The target was the catabolic L-serine/threonine dehydratase (CHA1) of Saccharomyces cerevisiae.

Target sequence: SIVYNKTPLLRQFFPGKASAQFFLKYECLQPSGSFKSRGIGNLIMKSAIRIQKDGKRSPQVFASSGGNAGFAAATACQRLSLPCTVVVPTATKKRMVDKIRNTGAQVIVSGAYWKEADTFLKTNVMNKIDSQVIEPIYVHPFDNPDIWEGHSSMIDEIVQDLKSQHISVNKVKGIVCSVGGGGLYNGIIQGLERYGLADRIPIVGVETNGCHVFNTSLKIGQPVQFKKITSIATSLGTAVISNQTFEYARKYNTRSVVIEDKDVIETCLKYTHQFNMVIEPACGAALHLGYNTKILENALGSKLAADDIVIIIACGGSSNTIKDLEEALDSMRKKDTPVIEVADNFIFPEKNIVNLKSA

Starting binder: MDPEVQKRIDEFRKRVEEVWKKAQELFDKGNTEEAMEILLDLYLEIMKFYEETGDSRFLDIALEVWERIMKLEEEAYEKSLEEWRKE

Backbone model:
């Protein structure tokens, strides 16, 4: 596609005892450094073409993320020569602000948290455009069908690459992906559905402790909302998952794994040392299962034979440096942080609040 | 009417057909990414002239190129799905 790359599916040999054949899908090679290029690029491209074909208004793109989603929106807009405005929270690292700005996007710093930045975008930026001339394209970080459609293209590529390598899909015993808001997971499910594989290939959804909304929602049997996000994996740090993510996980053979932040950061640093590729904690959470196949086998409910294939989505991310990871690890080793009990950290979202807004 | 603008319009219409033919050849050989790249480069070049002149004929031509990009993307998707179903 014109807004994202086909990425390699390559055999990855993890040090230690061989147990299965691991293949990585290298989403870190996307134009924005993460899988977000696929879905966010697809949303922007399709929306802009519809608006241009109507011929009545000009498209402009608006995003409220200082992370991979905002950077993907800015990158796609640079490619398509579209105006882009990104509102980022005040805690956004200067390096990320600079990266987004260097694409040519307008960057506004506002809000202490994502929700406040998003509110500012909608009320102070989007509401002030000339709606007779401009039609806005709002980019949600994960919860949009065009985003899921774009992410699903990685499954088309995986099926093609397995065929070209003469590998039977029946050898694939699992797909490992990190879960934040669920956009990547939704895309993988939709791709598998197109090939009749969604009932056959289990997905192992990986989160970190402190932002494990997916795991908790599955255990409780309904979607939950976390009160506090305490994990260092900020790309996974959403208080809720997509309703579609919960529905897919109940419909299909999905497994949930939660990894500790310390273990994830150590995995990120180990992977960088061994393979010269910097990855962020969200990506490291998934790769951790390549280093620790007993965790993976427990999640799958079976042992893996030497010729079994497991695909790990190396989701990428461009928000951190090696120094950031080393500082995070040092900070964790020096702190004695109390564990927050899960029961005290979540609520159930109100489903009928809309009926009360007119009061 | 600016005669230089009309000359550029005529040149772009010729280039669209030339680039389209090359993109189809690349696509048929399996070089889908390169086919898309040459079409996108042309689209962006035409859009630059639209931005500079305000002449909607450049936008019309650019949208024709975009439709061809989308056609090739759809064809690539359909081919992939068909090959899977054949085994």
């Amino acid at each position: 596609s014109i807004v994202y790359n086909k990425t390699p599916l390559l055999r990855q040999f993890f040090p230690g005892k061989a147990s299965a054949q691991f293949f990585l899908k290298y989403e870190c090679l996307q134009p924005s450094g993460s899988f977000k290029s696929r879905g966010i690029g697809n949303l922007i491209m399709k929306s802009a073409i519809r608006i241009q074909k109507d011929g009545k208004r000009s498209p402009q793109v608006f995003a409220s993320s200082g992370g991979n989603a905002g950077f993907a929106a800015a990158t796609a807009c640079q490619r398509l020569s579209l105006p882009c405005t990104v509102v980022v929270p005040t805690a956004t690292k200067k390096r990320m602000v600079d990266k987004i700005r260097n694409t040519g996007a307008q960057v506004i710093v506002s809000g202490a948290y994502w929700k406040e930045a998003d509110t500012f975008l909608k009320t102070n930026v989007m509401n002030k455009i000339d709606s007779q001339v401009i039609e806005p394209i709002y980019v949600h970080p994960f919860d949009n069908p065009d985003i899921w459609e774009g992410h699903s293209s990685m499954i088309d590529e995986i099926v093609q690459d397995l065929k070209s390598q003469h590998i039977s899909v029946n050898k694939v015993k699992g797909i490992v992906c990190s879960v934040g808001g669920g956009g990547l997971y939704n895309g993988i499910i939709q791709g598998l559905e197109r090939y009749g594989l969604a009932d056959r290939i289990p997905i192992v959804g990986v989160e970190t402790n402190g932002c494990h909304v997916f795991n908790t929602s599955l255990k409780i049997g309904q979607p939950v909302q976390f009160k506090k996000i305490t994990s260092i994996a900020t790309s996974l740090g959403t208080a809720v998952i997509s309703n579609q993510t919960f529905e897919y996980a109940r419909k299909y053979n999905t497994r949930s794994v939660v990894i500790e932040d310390k273990d994830v950061i150590e995995t990120c640093l180990k992977y960088t040392h061994q393979f010269n590729m910097v990855i962020e904690p969200a990506c490291g959470a998934a790769l951790h299962l390549g280093y620790n196949t007993k965790i993976l086998e427990n999640a799958l409910g079976s042992k893996l034979a030497a010729d079994d294939i497991v695909i790990i989505i190396a989701c990428g991310g461009s928000s951190n440096t090696i120094k950031d990871l080393e500082e995070a690890l040092d900070s964790m080793r020096k702190k004695d942080t109390p564990v927050i009990e899960v029961a005290d950290n979540f609520i159930f979202p109100e489903k009928n609040i809309v009926n009360l807004k007119s009061a | 009417m600016d005669p230089e603008v009309q000359k550029r319009i005529d040149e772009f219409r010729k280039r669209v057909e030339e680039v389209w033919k090359k993109a189809q050849e690349l696509f048929d050989k399996g070089n889908t990414e390169e086919a898309m790249e040459i079409l996108l480069d042309l689209y962006l070049e035409i859009m630059k002239f639209y931005e500079e002149t305000g002449d909607s004929r450049f936008l019309d031509i650019a949208l024709e190129v975009w439709e061809r990009i989308m056609k090739l993307e759809e064809e690539a998707y359909e081919k992939s799905l068909e090959e899977w179903r054949k085994e």

All structures and binding changes described here were computed predictions, not measurements.

The first design gave the binder tyrosine in place of Glu74 and arginine in place of Tyr77, both on helix 3, plus arginine in place of the terminal Glu87. The starting binder had no reliable placement on the target, so the old residues had no assignable partners. In this variant, the predicted hold was just as poor. It too failed to settle, and the starting binder remained the current lead.

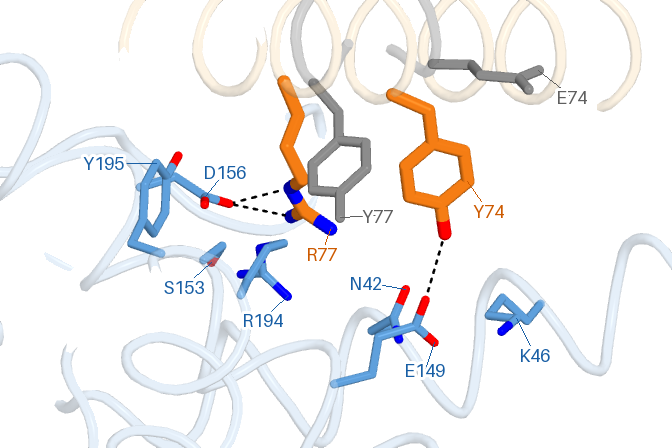
Arginine in place of Tyr77 and tyrosine in place of Glu74, with old side chains gray, new ones orange, and target residues, including Lys46, Asp156 and Arg194, blue. In every panel, a dashed line is a polar contact in that particular model; the description keeps to bonds found in a majority of the models.

Next came leucine in place of Met70 on helix 3, again without known partners. The modelled grip was no better than before. There was still no trustworthy interface to interpret, and the edit was dropped.

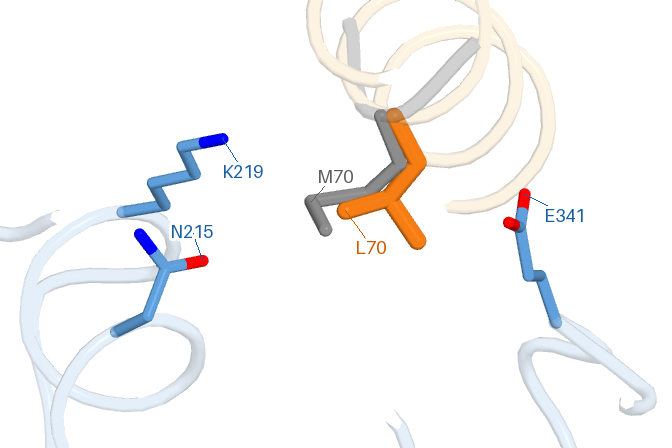
Leucine in place of Met70, with the old binder overlaid on the new pose and the target's Asn215, Lys219 and Glu341 drawn.

Arginine in place of Tyr77, whose contacts were likewise undefined, was then tried alone. What it did was boost predicted binding, and this became the current lead. The binder now docked, with Arg77 forming a salt bridge to the target's Asp156 and lying against its Arg194 despite their like charges. A long, positive side chain probably helped locate helix 3. The same arginine had achieved nothing alongside the edits at 74 and 87, so one or both apparently cancelled its benefit.

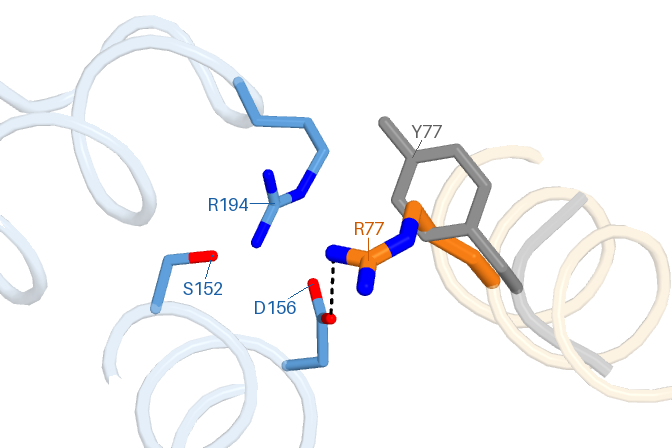
Arginine in place of Tyr77, with the target's Ser152, Asp156 and Arg194.

The following design put glutamate in place of Ser56, a helix 3 residue with no persistent target contact. It was predicted to bind about as well as the current lead and was not kept. The glutamate found no partner either, which probably explained the indifference, although some contacts shifted elsewhere.

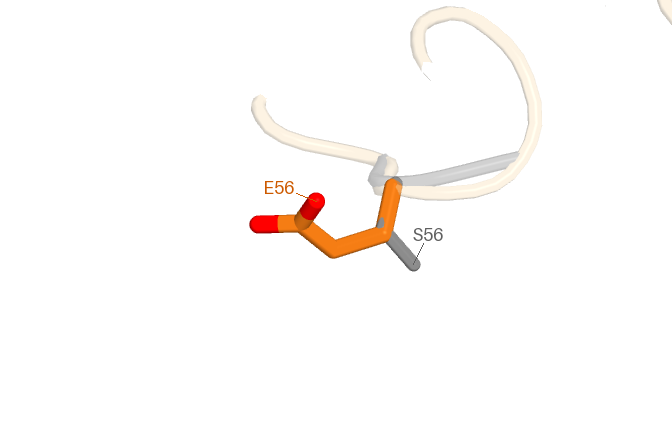
Glutamate in place of Ser56, with the old binder overlaid on the new pose and no target residue near enough to draw.

Near the end of helix 3, isoleucine went in place of Trp84, which had nestled against the target's Val159, Val169, Tyr195 and Leu197 and hydrogen-bonded to the Tyr195 backbone. In this variant, the computed hold was weaker. The binder no longer docked convincingly, and tryptophan stayed. Isoleucine presumably could not cover that hydrophobic patch, and it lacked the ring NH needed for the hydrogen bond.

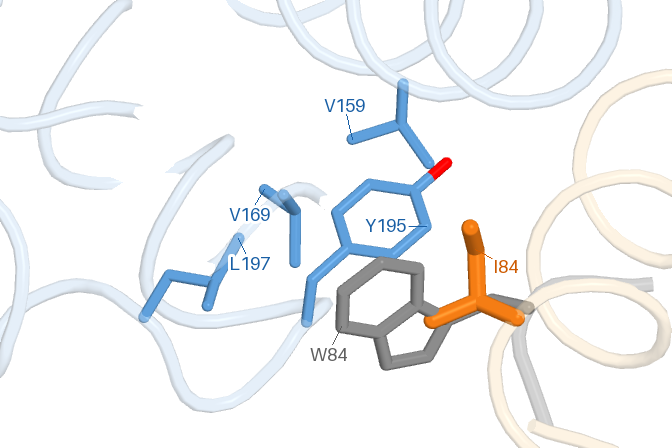
Isoleucine in place of Trp84, with the target's Val159, Val169, Tyr195 and Leu197.

Earlier in the same helix, phenylalanine went in place of Leu63, which had rested on the target's Lys53. The predicted grip was far tighter than before, making this the current lead. The ring lay against the target's Gln52, which also gained a hydrogen bond from the binder's Asp60. The binder's Tyr43 picked up the target's Ile2 and Arg79 backbone, while some hydrogen bonds farther along helix 3 disappeared. The broader side chain may have seated this end of the binder better.

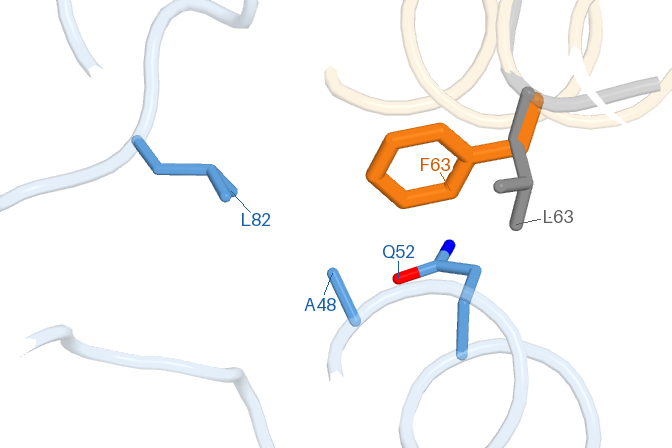
Phenylalanine in place of Leu63, with the old binder overlaid on the new pose, beside the target's Ala48, Gln52 and Leu82.

Another design put leucine in place of Met36 on helix 2 and of Ser56 and Met70 on helix 3. Only Met70 had steady partners, the target's Met45 and Lys46. Together the edits reduced predicted binding and were discarded. Leu70 touched the target's Met45 and Ile49, while the other two leucines made no lasting contact. This design alone could not assign the blame.

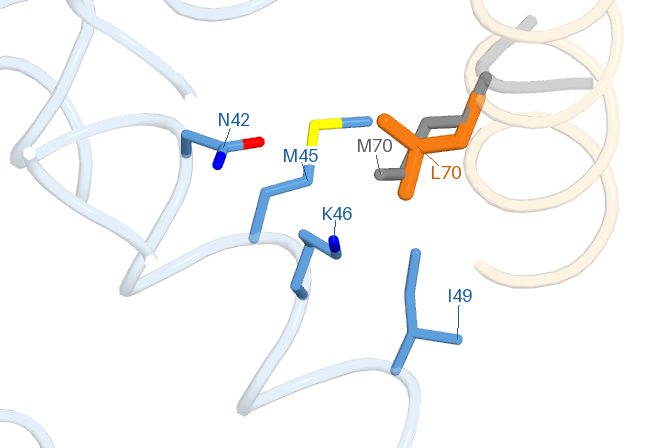
Leucine in place of Met70, with the target's Asn42, Met45, Lys46 and Ile49.

Leucine in place of Met70 was then tested alone, replacing the side chain beside the target's Met45 and Lys46. This was an about equally effective binder in the model, so methionine stayed. Leucine again met the target's Met45 and Ile49, suggesting that either hydrophobic residue served and that the preceding loss involved the other edits.

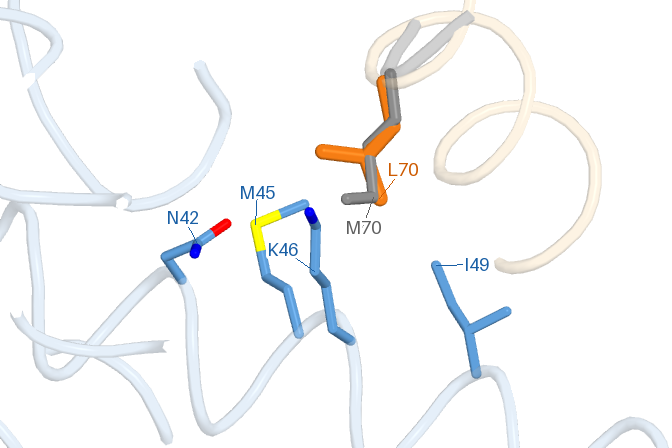
Leucine in place of Met70 as a single edit, among the target's Asn42, Met45, Lys46 and Ile49.

Leucine in place of Ser56, which had no stable partner, was also tried singly. The binder's predicted hold was weaker, and serine was retained. Leu56 only grazed the target's Ser58, while the binder's Tyr43 and Trp66 both lost the target's Ile2. Since glutamate had been tolerated earlier, this position perhaps preferred a polar residue, though the contacts offered no clear mechanism.

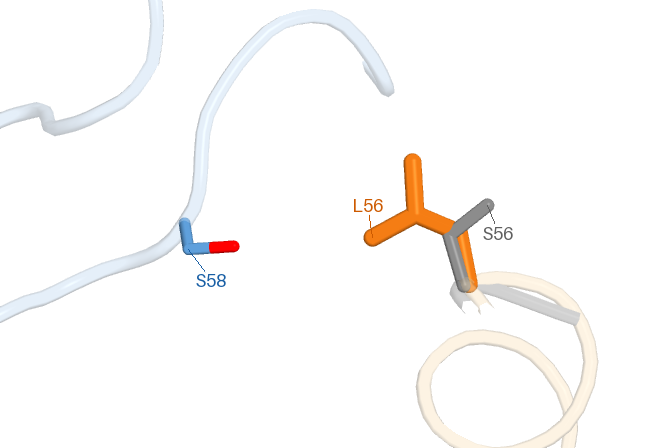
Leucine in place of Ser56, with the old binder overlaid on the new pose, near the target's Ser58.

The next design paired phenylalanine in place of Leu40, on helix 2, with leucine in place of Trp66, on helix 3. Both old residues had touched the target's Ile2, and the tryptophan also reached its Met45, Ala48, Ile49 and Leu80. The modelled grip was far tighter, and both edits entered the current lead. Phe40 kept the target's Ile2, and Leu66 kept only its Met45 and Ile49. The binder's Tyr43 moved onto the target's Leu80, hydrogen-bonding to its backbone, and Phe63 reached the target's Pro59. Less bulk at 66 and more at 40 may have let the helices settle better, but neither edit was tested alone.

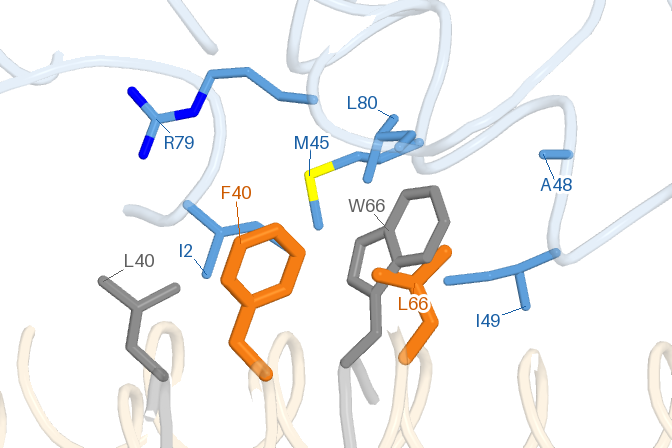
Leucine in place of Trp66 and phenylalanine in place of Leu40, with target residues including Ile2, Met45, Ile49 and Leu80.

Arginine then went in place of both Asp60, on helix 3, and the terminal Glu87. The aspartate had hydrogen-bonded to the target's Gln52, and the glutamate had paired with its Lys163. The edits left predicted binding essentially as it was and were not adopted. Arg60 merely brushed the target's Gln52 and Gly55, and Arg87 had no regular partner. The binder's Glu83 took over the salt bridge to Lys163, possibly compensating.

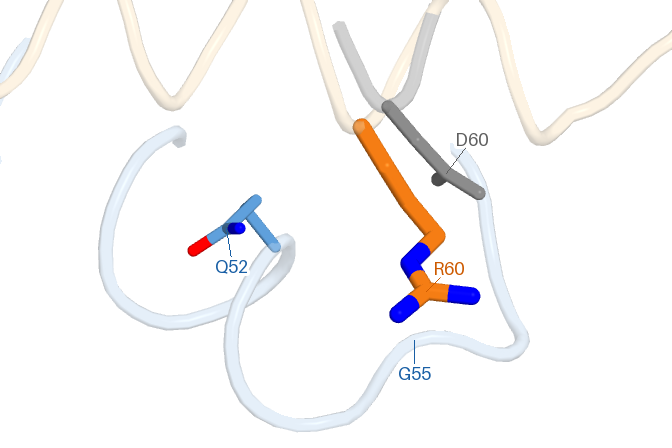
Arginine in place of Asp60, with the target's Gln52 and Gly55.

Tyrosine in place of Glu67 came together with lysine in place of Glu87. On helix 3, Glu67 had leaned on the target's Ile49 and formed a salt bridge with its Lys53, while Glu87 had paired with its Lys163. This was predicted to be a weaker binder than the current lead and was set aside. Tyr67 kept the Ile49 contact without the salt bridge, and Lys87 scarcely reached Lys163, which again paired with the binder's Glu83. Because a positive residue at 87 had just been tolerated, losing the charge at 67 was the likelier cause.

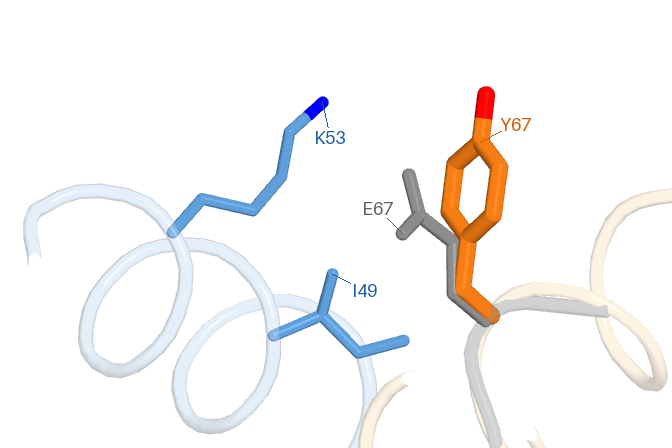
Tyrosine in place of Glu67, with the target's Ile49 and Lys53.

A further design combined arginine in place of Asp60 with valine in place of Ser80, helix 3 residues that had hydrogen-bonded to the target's Gln52 and Gln160, respectively. The computed hold was about unchanged, and neither edit was kept. Arg60 lay along Gln52, and Val80 sat against the target's Gln160 and Tyr195, so packing may have offset the lost hydrogen bonds.

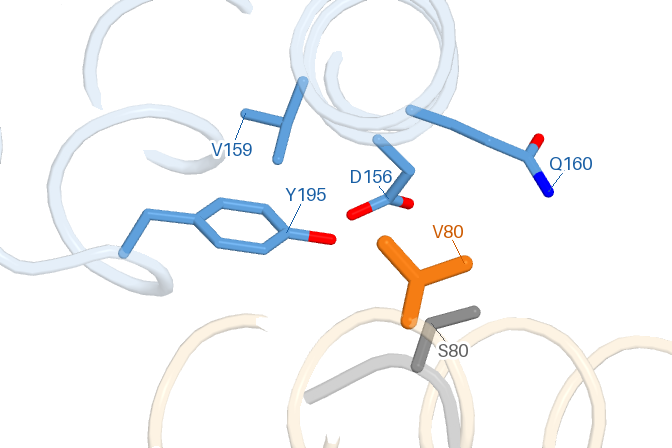
Valine in place of Ser80, with the target's Asp156, Val159, Gln160 and Tyr195.

Valine in place of Ser80 was also tried alone, removing the hydroxyl that bonded to the target's Gln160. The expected grip was neither appreciably tighter nor looser, and the current lead stood. Valine again contacted the target's Gln160 and Tyr195. The binder's Asp60 lost its hydrogen bond and Arg77 its salt bridge, suggesting that neither interaction was indispensable by this stage.

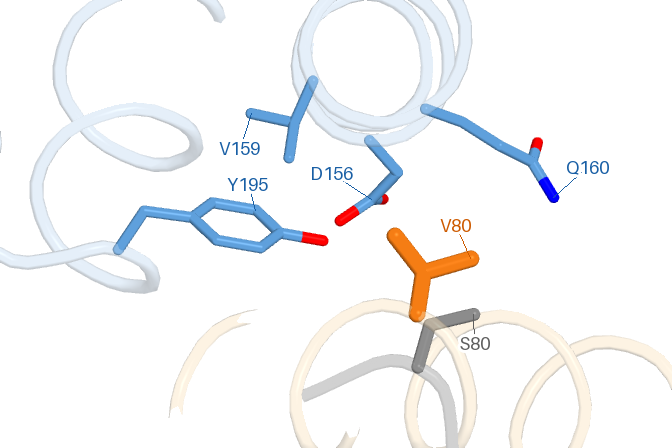
Valine in place of Ser80 as a single edit, beside the target's Asp156, Val159, Gln160 and Tyr195.

The best design overall carried Phe40, Phe63, Leu66 and Arg77. It had a confidently modelled interface and was predicted to bind far better than the starting binder.

Final binder: MDPEVQKRIDEFRKRVEEVWKKAQELFDKGNTEEAMEILFDLYLEIMKFYEETGDSRFLDIAFEVLERIMKLEEEAREKSLEEWRKE

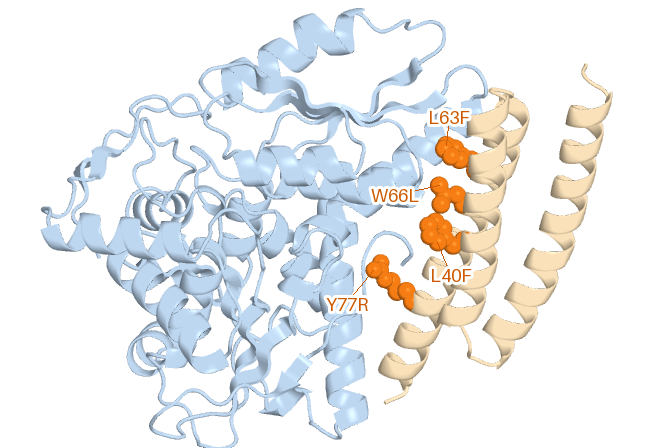
The whole final complex, with the target pale blue, the binder pale orange and the side chains that differ from the start as orange spheres.

The predictions favored a binder that laid helix 3 along the target, with an aromatic residue toward each end. Trp84 covered the target's patch around Val159 and Tyr195 and donated a hydrogen bond to the backbone there, while Phe63 sat among the target's Ala48, Gln52, Pro59 and Leu82. Between them, the target's Met45 and Ile49 suited medium-sized hydrophobic residues: leucine at 66, and methionine or leucine at 70. From helix 2, Phe40, favored jointly with Leu66, met the target's Ile2, and Tyr43 met its Leu80.

Around that core, the predictions favored arginine at 77 near the target's Asp156, and probably glutamate at 67 opposite its Lys53. Binder positions 60, 80 and 87 were more forgiving. The changes to avoid were trading Trp84 for a smaller aliphatic residue, putting leucine at 56 and, less certainly, removing the negative charge at 67.